# Shaping a nanobody against BrxF

BrxF is a P-loop-containing protein from the BREX-3 system of a Methylophaga species. The site in question combines its N-terminal strand and the following helix, a patch around Phe130, and residues toward the C-terminus.

Target sequence: MSVLISQPKNIKKELIKSLESGSLRASNLILLAVKETEYQLLATQDNSNNIINLSKDIAGKLLGMSNKERKDNVPKLLASLVEECEGICWLNRIALLFEESLEIDPLKLLKKAARKKPLVVFWSGDIDAFSLSYSKPGRPDYKSYNLSELQDVQVITTYIQGVNE

Starting nanobody: EVQLAESGGGLVEPGGSLRLSCAASGRTSSIFSMGWGRQAPGKQRELVATIKSSGSTNYVDSVKGRFTISRDNAKNTVYLQMNSLKPEDTAVYYCNAIVRRNNYFKYISWGQGTQVTVSS

Computed backbone of the complex, before any changes:
Amino acid sequence: MSVLISQPKNIKKELIKSLESGSLRASNLILLAVKETEYQLLATQDNSNNIINLSKDIAGKLLGMSNKERKDNVPKLLASLVEECEGICWLNRIALLFEESLEIDPLKLLKKAARKKPLVVFWSGDIDAFSLSYSKPGRPDYKSYNLSELQDVQVITTYIQGVNE
Amino acid sequence: EVQLAESGGGLVEPGGSLRLSCAASGRTSSIFSMGWGRQAPGKQRELVATIKSSGSTNYVDSVKGRFTISRDNAKNTVYLQMNSLKPEDTAVYYCNAIVRRNNYFKYISWGQGTQVTVSS
Repeated sequence: MSVLISQPKNIKKELIKSLESGSLRASNLILLAVKETEYQLLATQDNSNNIINLSKDIAGKLLGMSNKERKDNVPKLLASLVEECEGICWLNRIALLFEESLEIDPLKLLKKAARKKPLVVFWSGDIDAFSLSYSKPGRPDYKSYNLSELQDVQVITTYIQGVNE
Repeated sequence: EVQLAESGGGLVEPGGSLRLSCAASGRTSSIFSMGWGRQAPGKQRELVATIKSSGSTNYVDSVKGRFTISRDNAKNTVYLQMNSLKPEDTAVYYCNAIVRRNNYFKYISWGQGTQVTVSS
């Protein structure tokens, strides 16, 4: 199953189970649609040296780059940061990936980055019973993914909009 | 597992009404909530209405007062009564269920959809 709904106290158990079964997927990408404090606790308890704040960690390297240079380099910079992780990579602050000027599919990029190492991503966007989305319809950074059609991604969430659990 | 089958879609004129049905089969005693979503041509799939096993309901603002979600527990079927239909309600309508896997986790099951077309 690609989408699991968990109570906060059980996130770690399901995360470990999903990571252990990762060899059954083409990539080991896990999206955590949870409170940021829940994500941060799990990440620091595992290995704080493997926490990647994407916006912060690459901001200086992007300075002065054109949009074309950013399109070419953001994927390489992400891959390099993930390669430096010893074990699970913990990624947050991914808003950059949704910038219209990059002309990339953020989920496709994240799946590619998770091919060799487990990648756990804090999902700060929205989730309801049908879709996983970032930003709002009509905005240039808007993206929506149909949950029933996700492949090679595990979503773990503590909430579903409109269902209150 | 739980399987969902939608029915009741069709062609209707503006101002008309339709009732959609979603029949659940399999481990139906494990269902926590059911709901309806829709996807209009060229648009992203959106939530429309939900109903919990408690009977509690929620609606997206664009359908409040026009659509009613209800449940027949004896038939394990959820309905969406759609009144005062508008051309912008044209979409494929999908059923979903949130299902208990065990005491700790739930998962989501989706139907294949039924087409609703509102046009003069």

Residues are numbered sequentially along each chain, without an antibody numbering scheme. All structures and outcomes here are computed, and none has been confirmed by experiment. Each step mutates the nanobody and is compared with the best design so far, called the reference.

## The binding loops and the target's termini

Step 1 pairs F32L with K106R, and the nanobody is predicted to bind worse. In CDR1, Phe32 rests against target Val163 and Glu165, whereas leucine finds no lasting partner. In CDR3, Arg106 preserves the lysine's backbone hydrogen bond to target Ile5 and its salt bridge to Glu165. The lost aromatic contact may matter, but neither mutation is tested alone.

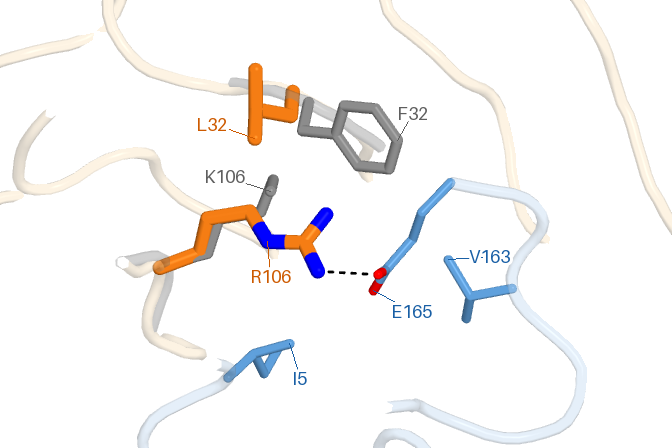
K106R and F32L near target Ile5, Val163 and Glu165, with old side chains gray, new ones orange and target residues blue. In every panel, a dashed line is a polar contact in that particular model; the text follows the consensus of the predictions, so the two can differ.

With Y104S and I108Y, both in CDR3, predicted binding worsens sharply. Tyr104 originally touches target Asn10, and Ile108 lies against Val3 and Ile5. The variant cannot be placed reliably, so its contacts are unknown.

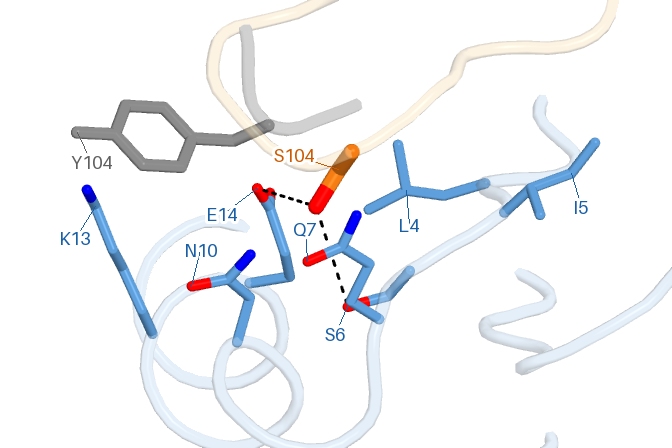
Y104S beside target Ile5, Ser6, Gln7, Asn10 and Glu14.

T50L plus N96M comes out about level with the reference in the prediction. In CDR2, position 50 trades a hydrogen bond to the backbone of target Gly162 for nonpolar contact with Val163. In CDR3, Met96 keeps target Phe130 and adds Ala129. Nanobody Lys52 also loses a hydrogen bond, so extra packing may merely offset polar losses. The reference stays.

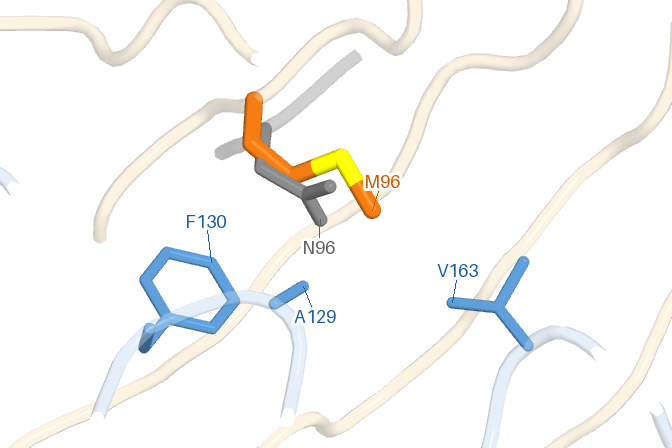
N96M with target Ala129, Phe130 and Val163.

Next, I98E greatly lowers predicted binding. Ile98 of CDR3 sits among target Ile5, Ile160 and Val163, and the variant has no dependable pose. Burying a charge among these nonpolar side chains is probably costly.

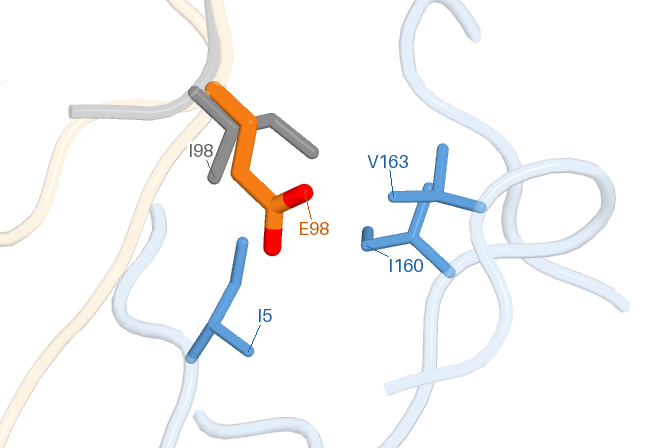
I98E laid onto the reference pose, with target Ile5, Ile160 and Val163.

Bearing R101W and Y107M in CDR3, the nanobody is expected to bind with roughly unchanged strength. Arg101 forms a salt bridge with target Glu14 but also sits near the like charge of Lys17. Tryptophan removes both influences, which may cancel, and makes no stable contact. Position 107 shifts from target Met1 to Leu4. Neither mutation is kept.

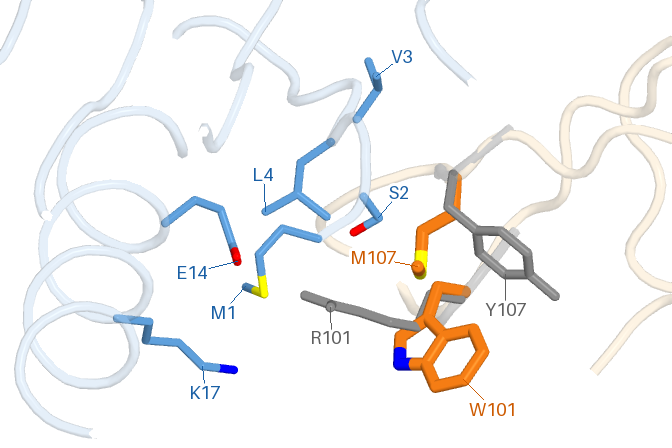
Y107M and R101W near target Met1, Leu4, Glu14 and Lys17.

S33N, in CDR1, leaves the nanobody predicted to bind about the same. Asparagine settles against target Val163, which serine only grazes, but nanobody Lys52 loses its hydrogen bond to the backbone of target Asn164. This looks like an even trade, and Ser33 stays.

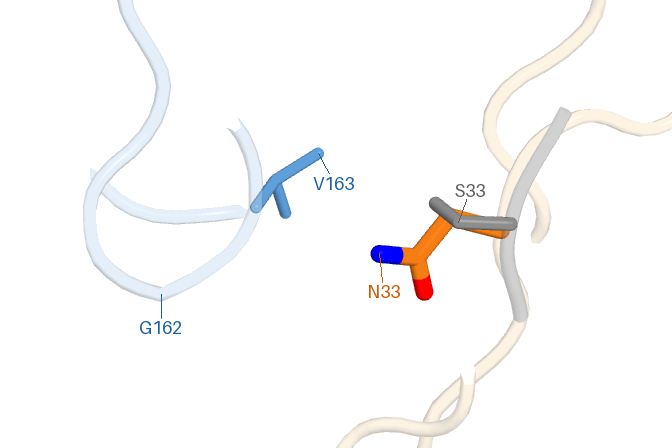
S33N beside target Gly162 and Val163.

Modelled binding worsens with I98L and K106G. Leu98 meets the same three nonpolar target residues as isoleucine. Gly106 retains the backbone bond to target Ile5 but has no side chain to lean on it or pair with Glu165. Nanobody Ile108 also leaves Ile5, so thinner coverage of that residue may outweigh new contacts with target Gln7 and Lys9.

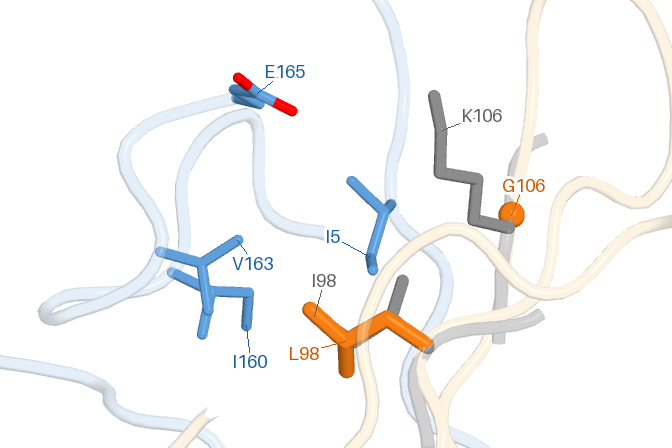
I98L and K106G with target Ile5, Ile160, Val163 and Glu165.

## CDR3 beside the N-terminal strand and helix

The prediction places F32I with R101Y above the reference. Ile32 gives up target Val163 and Glu165, as leucine did, so Phe32's contacts appear dispensable in this setting. Tyr101 leaves the mixed charges of target Glu14 and Lys17 for Met1, which nanobody Phe105 now touches too. That nonpolar contact, absent with tryptophan, could explain the gain, though the two mutations cannot be separated. Both carry forward.

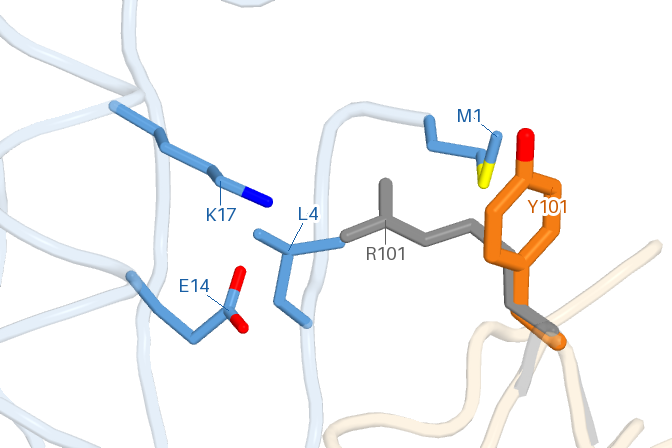
R101Y with target Met1, Leu4, Glu14 and Lys17.

Here Y104N and F105T raise computed binding. In the current reference, Tyr104 hydrogen-bonds to target Lys13, while Asn104 instead makes a backbone-to-backbone bond with Gln7 and touches Asn10. Thr105 lets go of target Met1, keeps Leu4 and Glu14, and adds a hydrogen bond to Glu14. Smaller polar residues seem to suit this polar stretch, and the pair joins the reference.

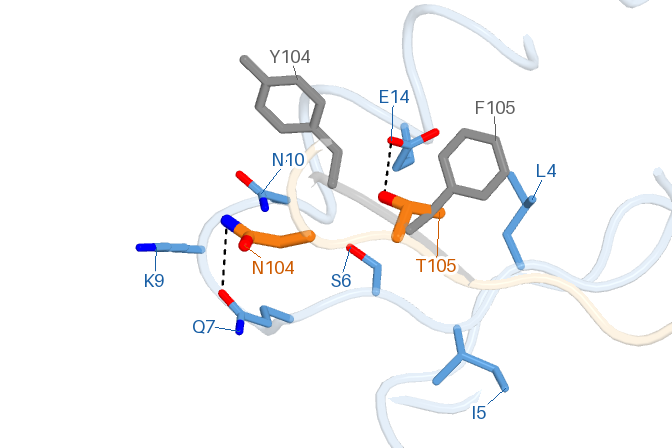
Y104N and F105T with target Leu4, Gln7, Asn10 and Glu14.

Carrying Y107F, the nanobody is predicted to bind far less strongly. Only a hydroxyl is removed, and both rings merely brush target Val3 and Leu4. The contacts do not explain the drop.

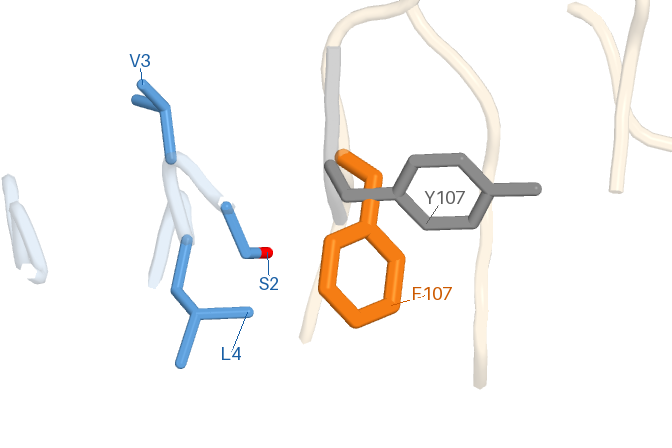
Y107F near target Ser2, Val3 and Leu4.

## The Phe130 patch

N58F with N96K makes the nanobody a much worse binder in the model. In CDR2, Phe58 loses the asparagine's faint contact with target Gly162. Lys96 reaches target Ala129 and Phe130, as methionine did, but brings a charge to a nonpolar patch, which may be costly. Despite new hydrogen bonds elsewhere, nanobody Arg45 loses its salt bridge to target Glu149, and Ile98 leaves target Ile5.

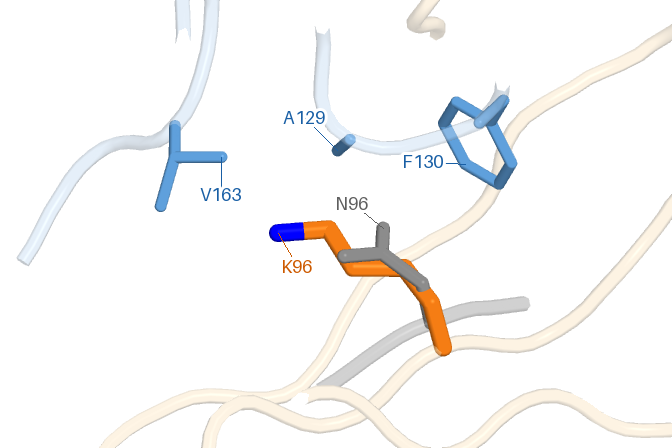
N96K with target Ala129, Phe130 and Val163.

## Along the target's N-terminal strand

With Y107G, predicted binding worsens. Glycine, like tyrosine, only skims the target's first few residues. Nanobody Thr105 loses its hydrogen bond to target Glu14, while Lys52 regains one to Asn164. The contacts leave it unclear why removing the ring costs less than removing just its hydroxyl.

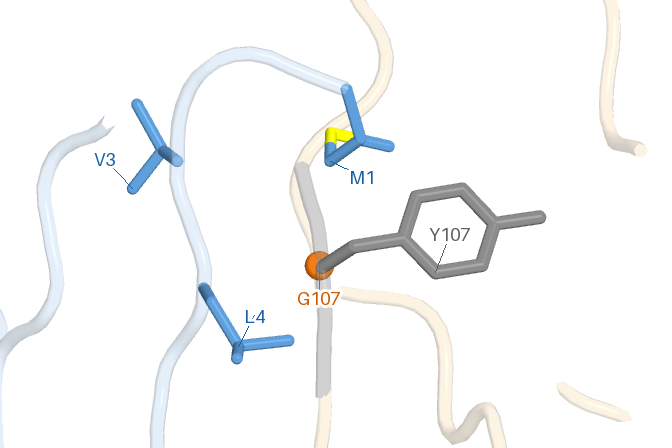
Y107G near target Met1, Val3 and Leu4.

N104D with T105S ranks far below the reference in predicted binding. Asp104 hydrogen-bonds to target Asn10 but loses the backbone bond to Gln7. Ser105 still bonds to target Glu14 but, lacking threonine's methyl group, no longer presses against it or Leu4. Either loss could contribute.

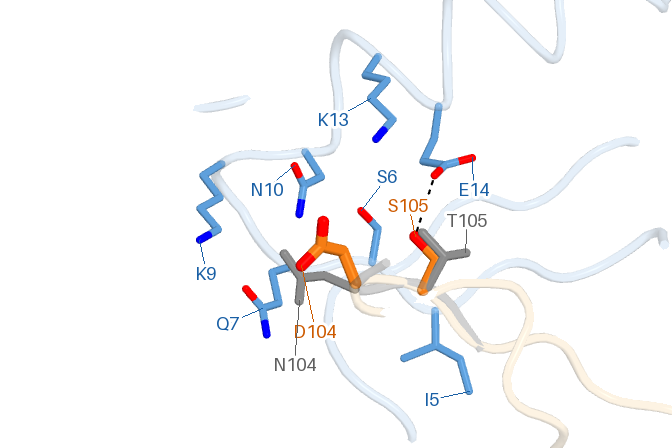
N104D and T105S with target Gln7, Asn10 and Glu14.

Together, N104G and I108A steeply lower expected binding, and no trustworthy pose emerges. In the reference, Asn104 bonds to target Gln7, and Ile108 nestles against Val3, Ile5 and Ile160. Both pairs that replace Ile108 fare badly, suggesting that its size and shape matter, but both also alter position 104.

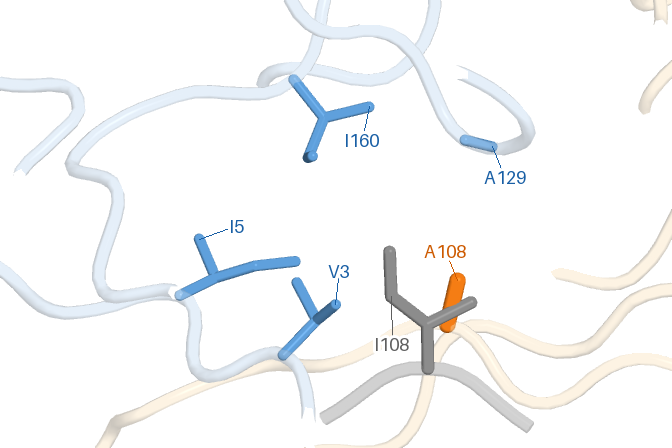
I108A laid onto the reference pose, with target Val3, Ile5, Ala129 and Ile160.

Bearing N104K and Y107K, the nanobody is modelled to bind less strongly. Lys104 keeps the backbone bond to target Gln7 and the contact with Asn10, while Lys107 lies against Leu4. No obvious contact is lost. The added positive charge may suit this lysine-rich end of the target poorly.

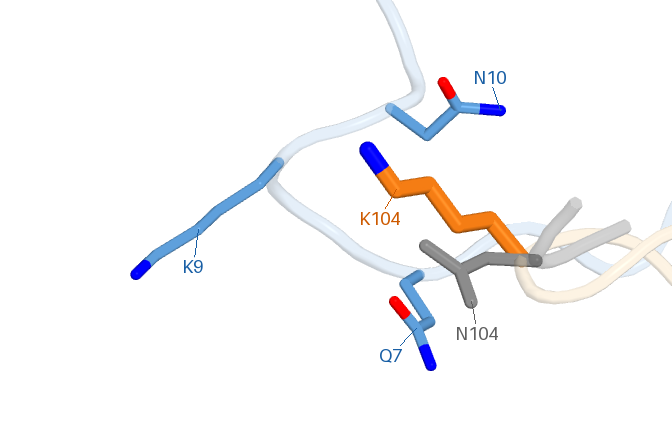
N104K with target Gln7, Lys9 and Asn10.

I98F plus T105N is predicted to make binding much worse. Phe98 extends beyond target Ile5 to Ala129, Ile160 and Val163. Asn105 hydrogen-bonds to target Ser6 and Glu14 but leaves Leu4, and nanobody Asn104 loses its backbone bond to Gln7. The larger side chains may gain contacts while nudging the loop out of place.

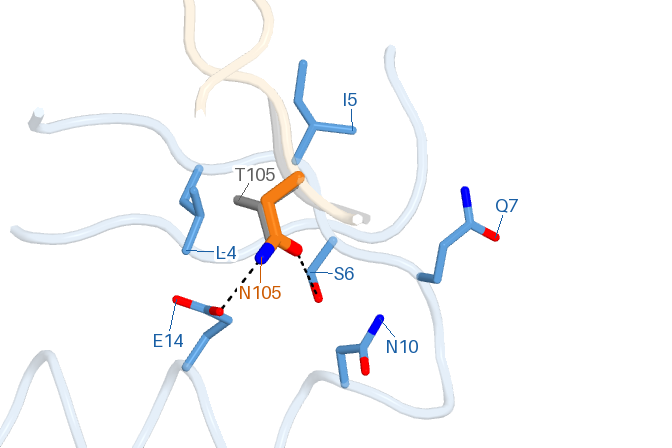
T105N with target Leu4, Ser6, Gln7, Asn10 and Glu14.

With K106S, computed binding improves. Serine keeps both the backbone bond and the packing with target Ile5, whereas glycine kept only the bond. In this reference, Lys106 no longer pairs with target Glu165, so no salt bridge is sacrificed. Nanobody Thr50 and Lys52 gain hydrogen bonds to the backbone of target Gly162 and Val163, though Gln39 loses one to target Asn146. A shorter side chain may let CDR2 settle closer. The mutation is kept.

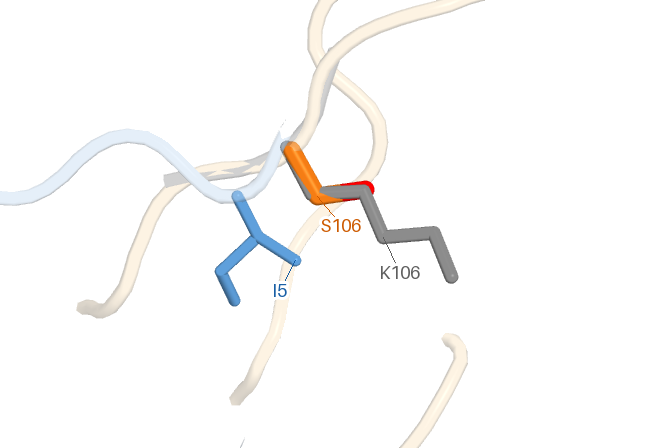
K106S beside target Ile5.

## What BrxF wants from a binder

The best design overall carries F32I, R101Y, Y104N, F105T and K106S. It has a confidently modelled interface and is predicted to bind far better than the starting nanobody.

Final sequence: EVQLAESGGGLVEPGGSLRLSCAASGRTSSIISMGWGRQAPGKQRELVATIKSSGSTNYVDSVKGRFTISRDNAKNTVYLQMNSLKPEDTAVYYCNAIVRYNNNTSYISWGQGTQVTVSS

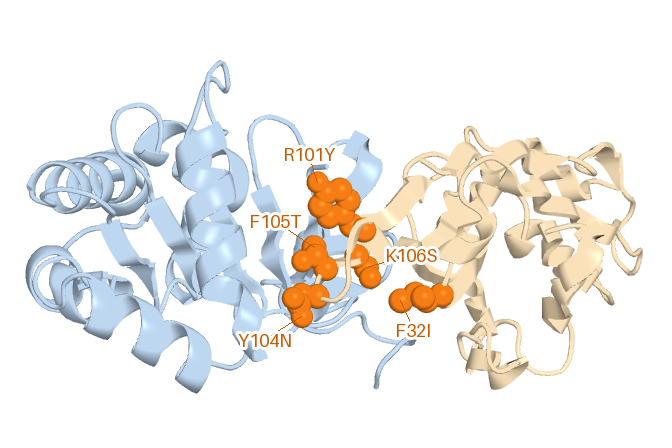
The final complex, with the target pale blue, the nanobody pale orange and side chains that differ from the start as orange spheres.

The predictions favor a CDR3 that follows the target's N-terminal strand, with backbone bonds from Asn104 to target Gln7 and from Ser106 to target Ile5. Compact, uncharged polar residues suit positions 104 to 106, including a threonine at 105 that both touches target Leu4 and bonds to Glu14. Isoleucines at 98 and 108 cover the nonpolar surface around target Ile5, and tyrosines at 101 and 107 meet target Met1.

Nanobody Arg45, Leu47, Tyr94, Asn96 and Trp110 surround target Phe130, with Arg45 also pairing with Glu149. Thr50 and Lys52 supply hydrogen bonds to the target's C-terminal backbone. Of these residues, the framework ones are never mutated, so their importance rests on the structures alone.

The clearest things to avoid are a negative charge at 98 and phenylalanine or glycine at 107. Results from paired mutations also caution against lysine at 96, charge at 104, a bulky ring at 98 and replacing Ile108.